Side-chain replacements in a minibinder against barstar

The target is a Cellulomonas barstar, a member of the family known for inhibiting the ribonuclease barnase. Its site consists mostly of strands and adjoining loops, where aromatic side chains lie among charged ones.

Target sequence: MKTANLVSTSTSFEDDVWRAAAALGAVVDGPYAQYPDDQDRYLTIFGALDPRHAHDWRDDLAARPGLDDMPDLSTALAVSVECRWEDLFASWIARLAALLPEPAWVVDGDGVVWPAAGVDPRAVRL

Starting 64-residue binder: SNYKFYKIDIEYEGKEYDATVFVEGDKYKVISLFENETDEQIKKNKDTANLFKEVIEKVEELEN

Backbone model:
């Protein structure tokens, strides 16, 4: 299971994610979106995570190496991203983040926080 | 609206798979299915139909 959380303090985050994903060619279908790349590899976004389980993306976090200013994610909302390929994940999520009106971050499988536009595909833990 | 995502592991014919299933009311849809050892995404076709059926049945047991 290869997943990470995409998170933001924006109150419109989920709606912005669906809009940005559609602009990049993902098929949005209710509470999820799927993007097939040109090699038919899938990246899938699952809808907003329930804030009552927010410890998964708010607690016990560590900044990726070289990140000087850890964001305050205590009020962040999250979507879950499933992707088996780190190169697809890093490249596509950076493109998605560029279309979002507010900063976004990745919380990887080890609780390491990345700027969404700056994920290192050789280091991120999916 | 009342929907759920189930993330399940299933063994089928000696191989391990990771599936995600969307559930809304009595509607079930497998939205991703991967073979864990190879990371191969499994598509629904005549050869995989029984695997998809087993995934749905497992989620139906969890839902009910």
């Amino acid at each position: 299971m290869k997943t990470a959380n995409l998170v933001s303090t924006s109150t419109s985050f989920e709606d912005d994610v669906w809009r940005a994903a559609a602009a990049l060619g993902a098929v949005v279908d209710g509470p999820y979106a799927q993007y097939p790349d040109d090699q038919d590899r899938y990246l899938t976004i699952f809808g907003a995570l329930d804030p009552r389980h927010a410890h998964d993306w708010r607690d016990d976090l560590a900044a990726r190496p070289g990140l000087d200013d850890m964001p305050d994610l205590s009020t962040a909302l999250a979507v879950s991203v499933e992707c088996r390929w780190e190169d697809l994940f890093a490249s596509w999520i950076a493109r998605l983040a560029a279309l979002l009106p507010e900063p976004a971050w990745v919380v990887d499988g080890d609780g390491v926080v990345w700027p969404a536009a700056g994920v290192d595909p050789r280091a991120v833990r999916l | 609206s009342n929907y759920k995502f189930y993330k399940i592991d299933i063994e089928y014919e000696g191989k391990e798979y990771d599936a995600t299933v969307f559930v809304e009311g009595d509607k079930y849809k497998v939205i991703s299915l991967f073979e864990n050892e190879t990371d191969e995404q499994i598509k629904k076709n005549k050869d995989t139909a029984n695997l998809f059926k087993e995934v749905i049945e497992k989620v139906e047991e969890l839902e009910n």

All structures and outcomes here are computed, so better and worse refer to predictions and not to measured affinities. Each round modifies the parent, the best design so far.

With F22R, the binder is predicted to grip the target worse. F22, on the binder's second strand, rests against target P31 and Y32. The arginine variant cannot be placed reliably, but a charge probably suits those two rings poorly.

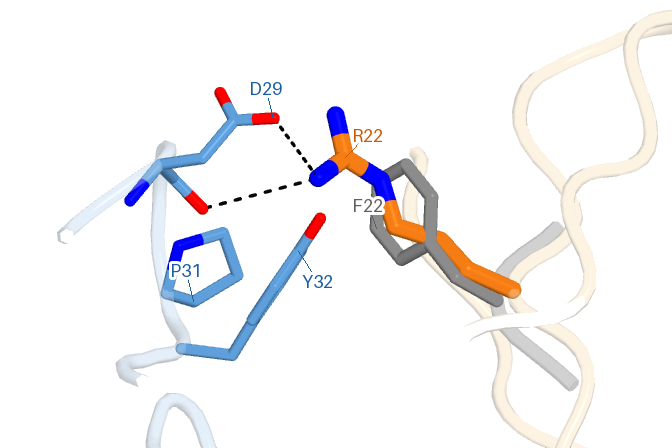
F22R near target D29, P31 and Y32, with the old side chain gray, the new one orange and target residues blue. Throughout, dashed lines are the polar contacts of just the one model drawn; the discussion ignores those that don't recur across predictions.

D18L+K29Q leaves the modelled hold looser. In the parent, D18 on strand two hydrogen-bonds to the target's M1 backbone and pairs with its R84, while K29 on strand three pairs with target D29 and hydrogen-bonds to Y32. Losing both salt bridges is a plausible cause, though the variant's pose is uncertain and the replacements cannot be separated.

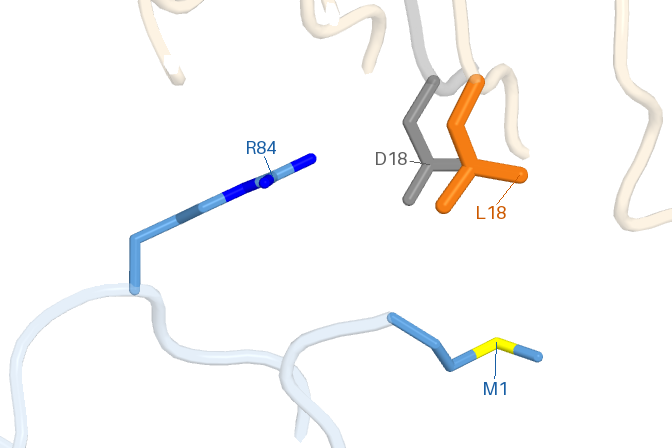
D18L beside target M1 and R84.

For Q41N, predicted binding is flat. The shorter amide on the binder's fourth strand still lies against target Y42 and adds a hydrogen bond to D40, and binder F34 now reaches Y42 too. These additions bring no evident benefit, so the starting design remains the parent.

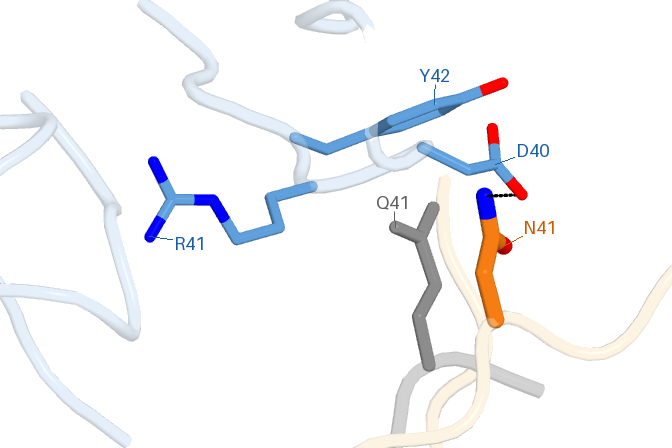
Q41N with target D40, R41 and Y42.

After K29R+F34D, the binder is expected to bind far more loosely. No dependable pose emerges. Arginine keeps the charge that pairs with target D29, whereas aspartate removes a third-strand ring lying against target R84 and W85. I suspect F34D, but it is not tested alone.

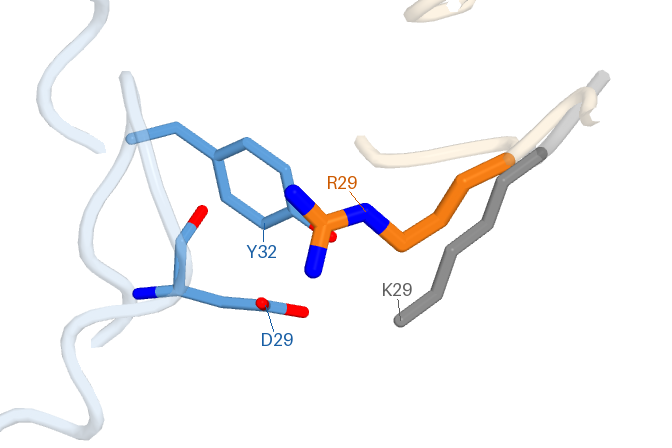
K29R, laid onto the earlier design's pose, with target D29 and Y32.

The binder with S32T should, by prediction, bind more avidly than the parent. Threonine keeps this third-strand position's hydrogen bond to target E82 and adds packing against T44 and E82. Its extra methyl seems to fill space without sacrificing the hydroxyl. Binder F34 and K43 also gain contact with target E82 and Y42, respectively. S32T is carried forward.

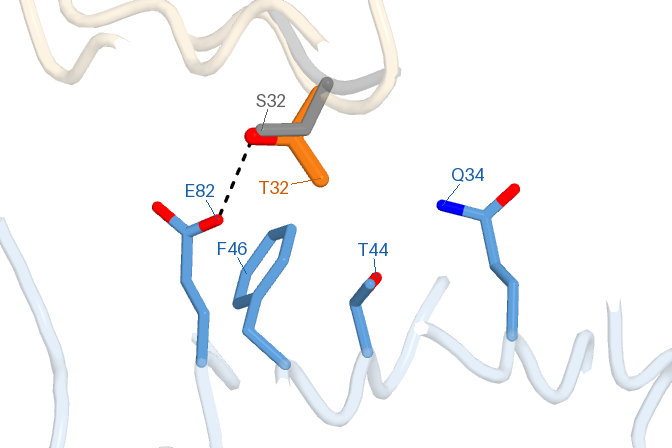
S32T among target Q34, T44, F46 and E82.

With K7F+F22L, the computed grip improves. On the binder's first strand, K7 touches only target M1, whereas phenylalanine also reaches F46, plausibly extending the nonpolar interface. L22 keeps the contacts with target P31 and Y32. Elsewhere, binder N36 gains a hydrogen bond to target R84 and binder D18 no longer sits near the like charge of E82, although K43 leaves target Y42. The credit belongs to the pair, and both enter the parent.

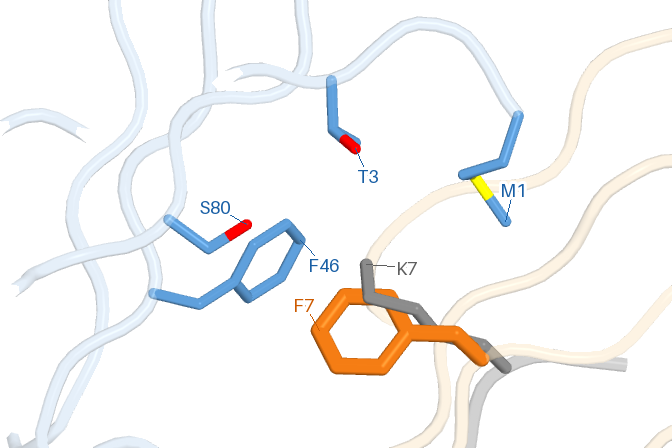
K7F with target M1, T3, F46 and S80.

T20V makes the predicted hold tighter. Both side chains sit on the binder's second strand against target F46, so the contact partner is unchanged. Valine has a methyl in place of the hydroxyl, which probably makes a better neighbour for an aromatic ring. V20 is kept.

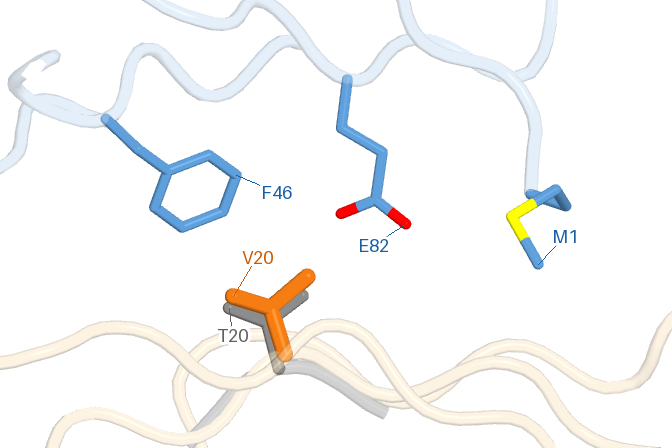
T20V near target M1, F46 and E82.

For I31E, predicted binding is sharply down. I31, on strand three, covers target Y32 and F46 and makes a backbone hydrogen bond to Q34. Glutamate still meets both rings but loses that bond, while binder F5 loses target Y32 and L22 loses both P31 and Y32. Burying a charge here probably unsettles the whole patch.

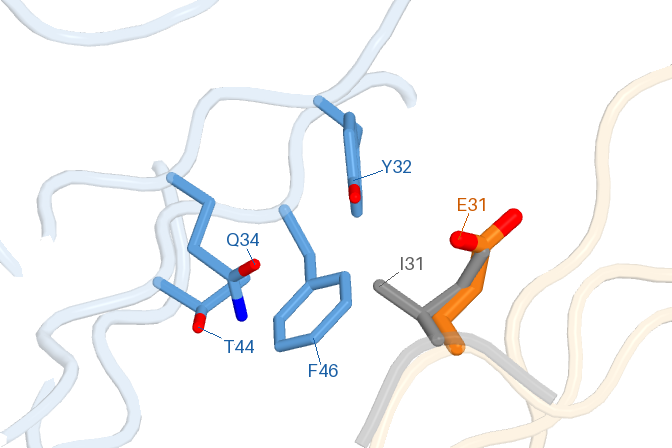
I31E among target Y32, Q34, T44 and F46.

After Y3W+L22G, the binder is expected to bind much as before. Glycine gives up leucine's contacts with target P31 and Y32, while tryptophan on strand one reaches both, where tyrosine meets only P31. One replacement may compensate for the other. The parent stands.

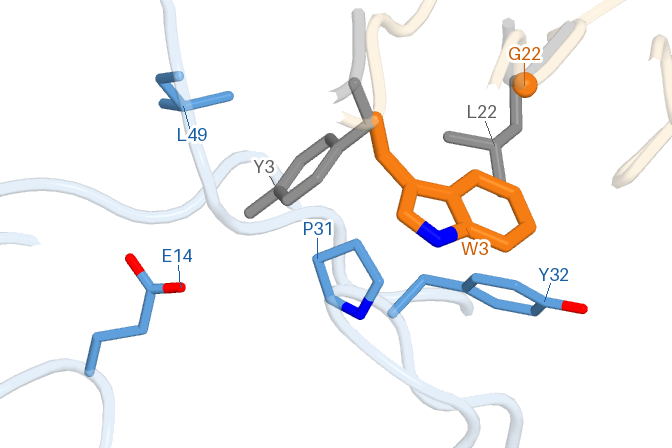
Y3W+L22G with target E14, P31, Y32 and L49.

The binder with Y3F is predicted to bind about as avidly as the parent. The ring stays on target P31 and adds A48, and binder Q41 gains hydrogen bonds to the target backbone at D40 and Y42. The tyrosine hydroxyl appears dispensable, but Y3 stays.

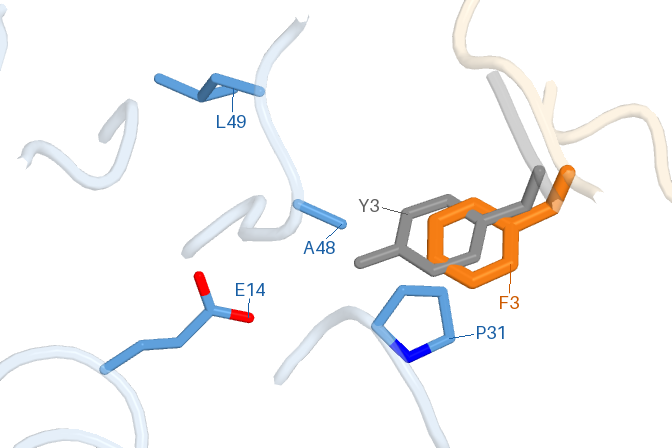
Y3F near target E14, P31, A48 and L49.

With V20T+N36S, the modelled grip is worse. Threonine returns a hydroxyl to the vicinity of target F46, undoing an earlier gain. In a binder loop, N36 hydrogen-bonds to target R84 through backbone and side chain, whereas serine only grazes it. New contacts, including a salt bridge from binder D39 to target K2, do not make up the difference. The share due to N36S is unknown.

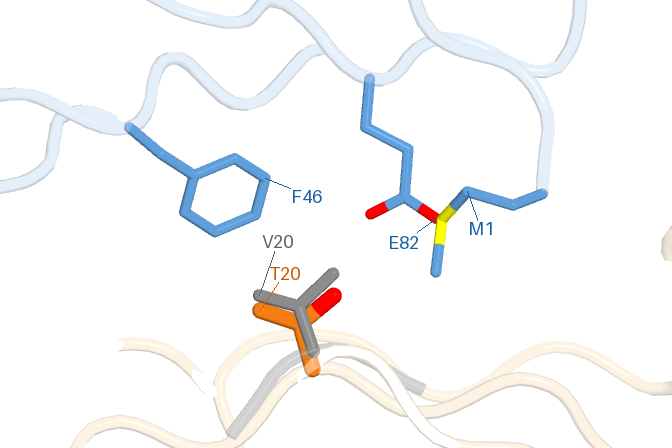
V20T near target M1, F46 and E82.

F34E+D39R leaves the predicted hold far looser. Binder F34 lies across target E82, R84 and W85; glutamate pairs with R84 but abandons W85 and brings a negative charge near E82. On strand four, D39R loses W85 and trades its salt bridge with target R84 for a hydrogen bond to that residue's backbone, placing a positive charge near target K2. Binder T32 also loses E82. Repulsion and lost packing probably both contribute.

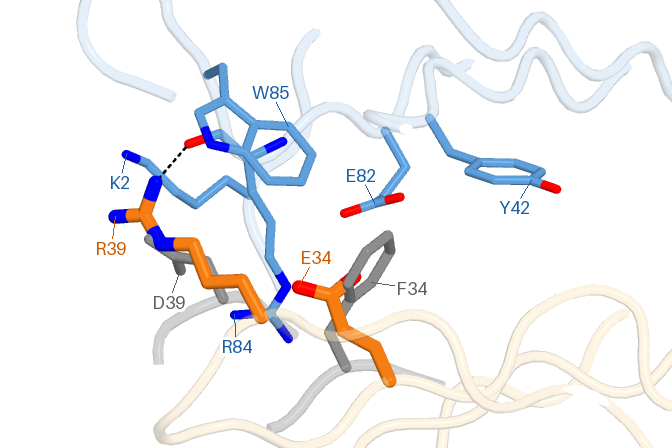
F34E+D39R with target K2, Y42, E82, R84 and W85.

For F34Y, computed binding is level with the parent, which is retained. Tyrosine stays against target E82 and R84 but loses W85, suggesting that a ring here matters more than that particular contact.

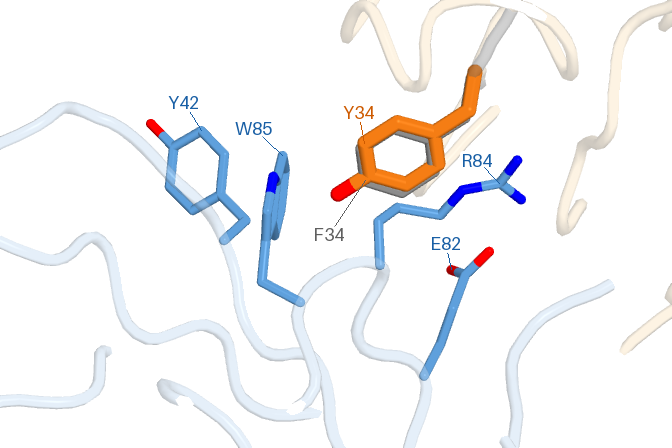
F34Y beside target Y42, E82, R84 and W85.

After I31V+E35L, both on strand three, the binder is expected to bind as before, and neither is kept. Valine still covers target Y32 and F46 without the backbone bond to Q34, which points to charge, more than that lost bond, as the trouble with I31E. Binder position 35 only brushes target R84 either way.

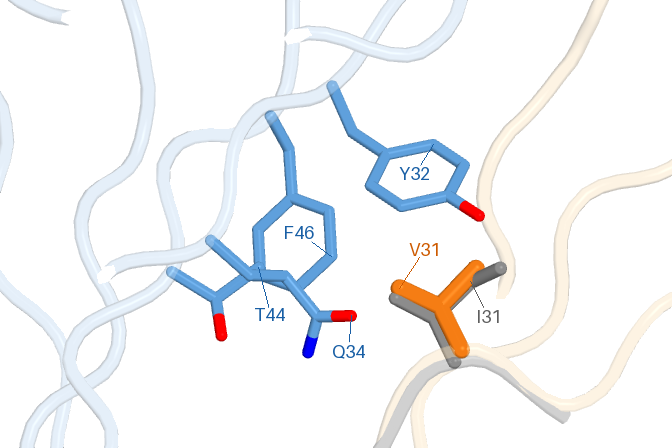
I31V among target Y32, Q34, T44 and F46.

The binder with F7W+E35D is predicted to bind less avidly than the parent. F7 by now contacts target T3, F46 and S80, and tryptophan keeps these and adds M1. Binder position 35 remains at the margin. The contacts do not explain the loss.

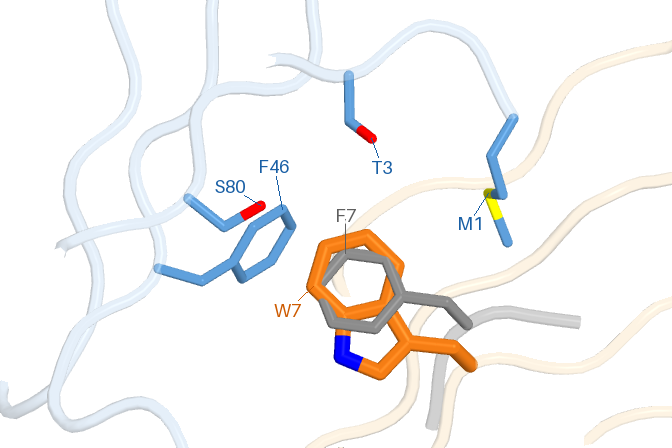
F7W with target M1, T3, F46 and S80.

With T32Y, the computed grip is far worse. The binder's new tyrosine hydrogen-bonds to target E82 and R84 and touches M1, but loses threonine's packing against T44. The ring is probably too large for a position that accommodates serine or threonine.

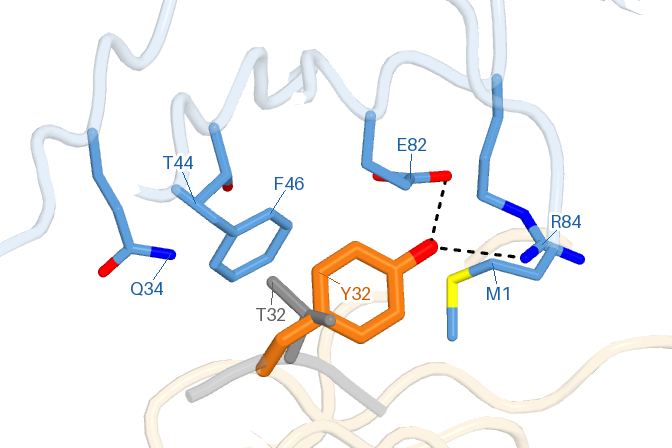
T32Y among target M1, Q34, T44, F46, E82 and R84.

The best design overall carries K7F+T20V+F22L+S32T, and is predicted, in a confidently modelled complex, to bind far better than the start.

Final sequence: SNYKFYFIDIEYEGKEYDAVVLVEGDKYKVITLFENETDEQIKKNKDTANLFKEVIEKVEELEN

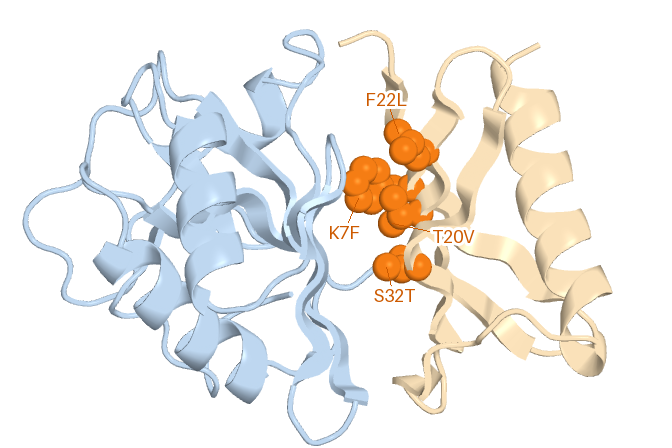
The final complex, with the target pale blue, the binder pale orange and side chains that differ from the start as orange spheres.

The predictions favor a nonpolar binder face over target P31, Y32 and F46: aromatic rings at 3, 5 and 7, valine at 20, leucine at 22, and isoleucine or valine at 31. F5 is never varied, and F7 and L22 are supported as a pair. Beside that face, they favor threonine at binder position 32, against target T44 and E82, and phenylalanine or tyrosine at 34, against target R84.

Around the rim, the favored design matches binder D18, N36 and D39 to target R84, and binder K29 to target D29, although these positions are only changed in combinations. Binder positions 35 and 41 appear more forgiving. The predictions argue against arginine at 22, glutamate at 31, a bulky ring at 32 and, less directly, an acid at 34 or the loss of the rim's salt bridges.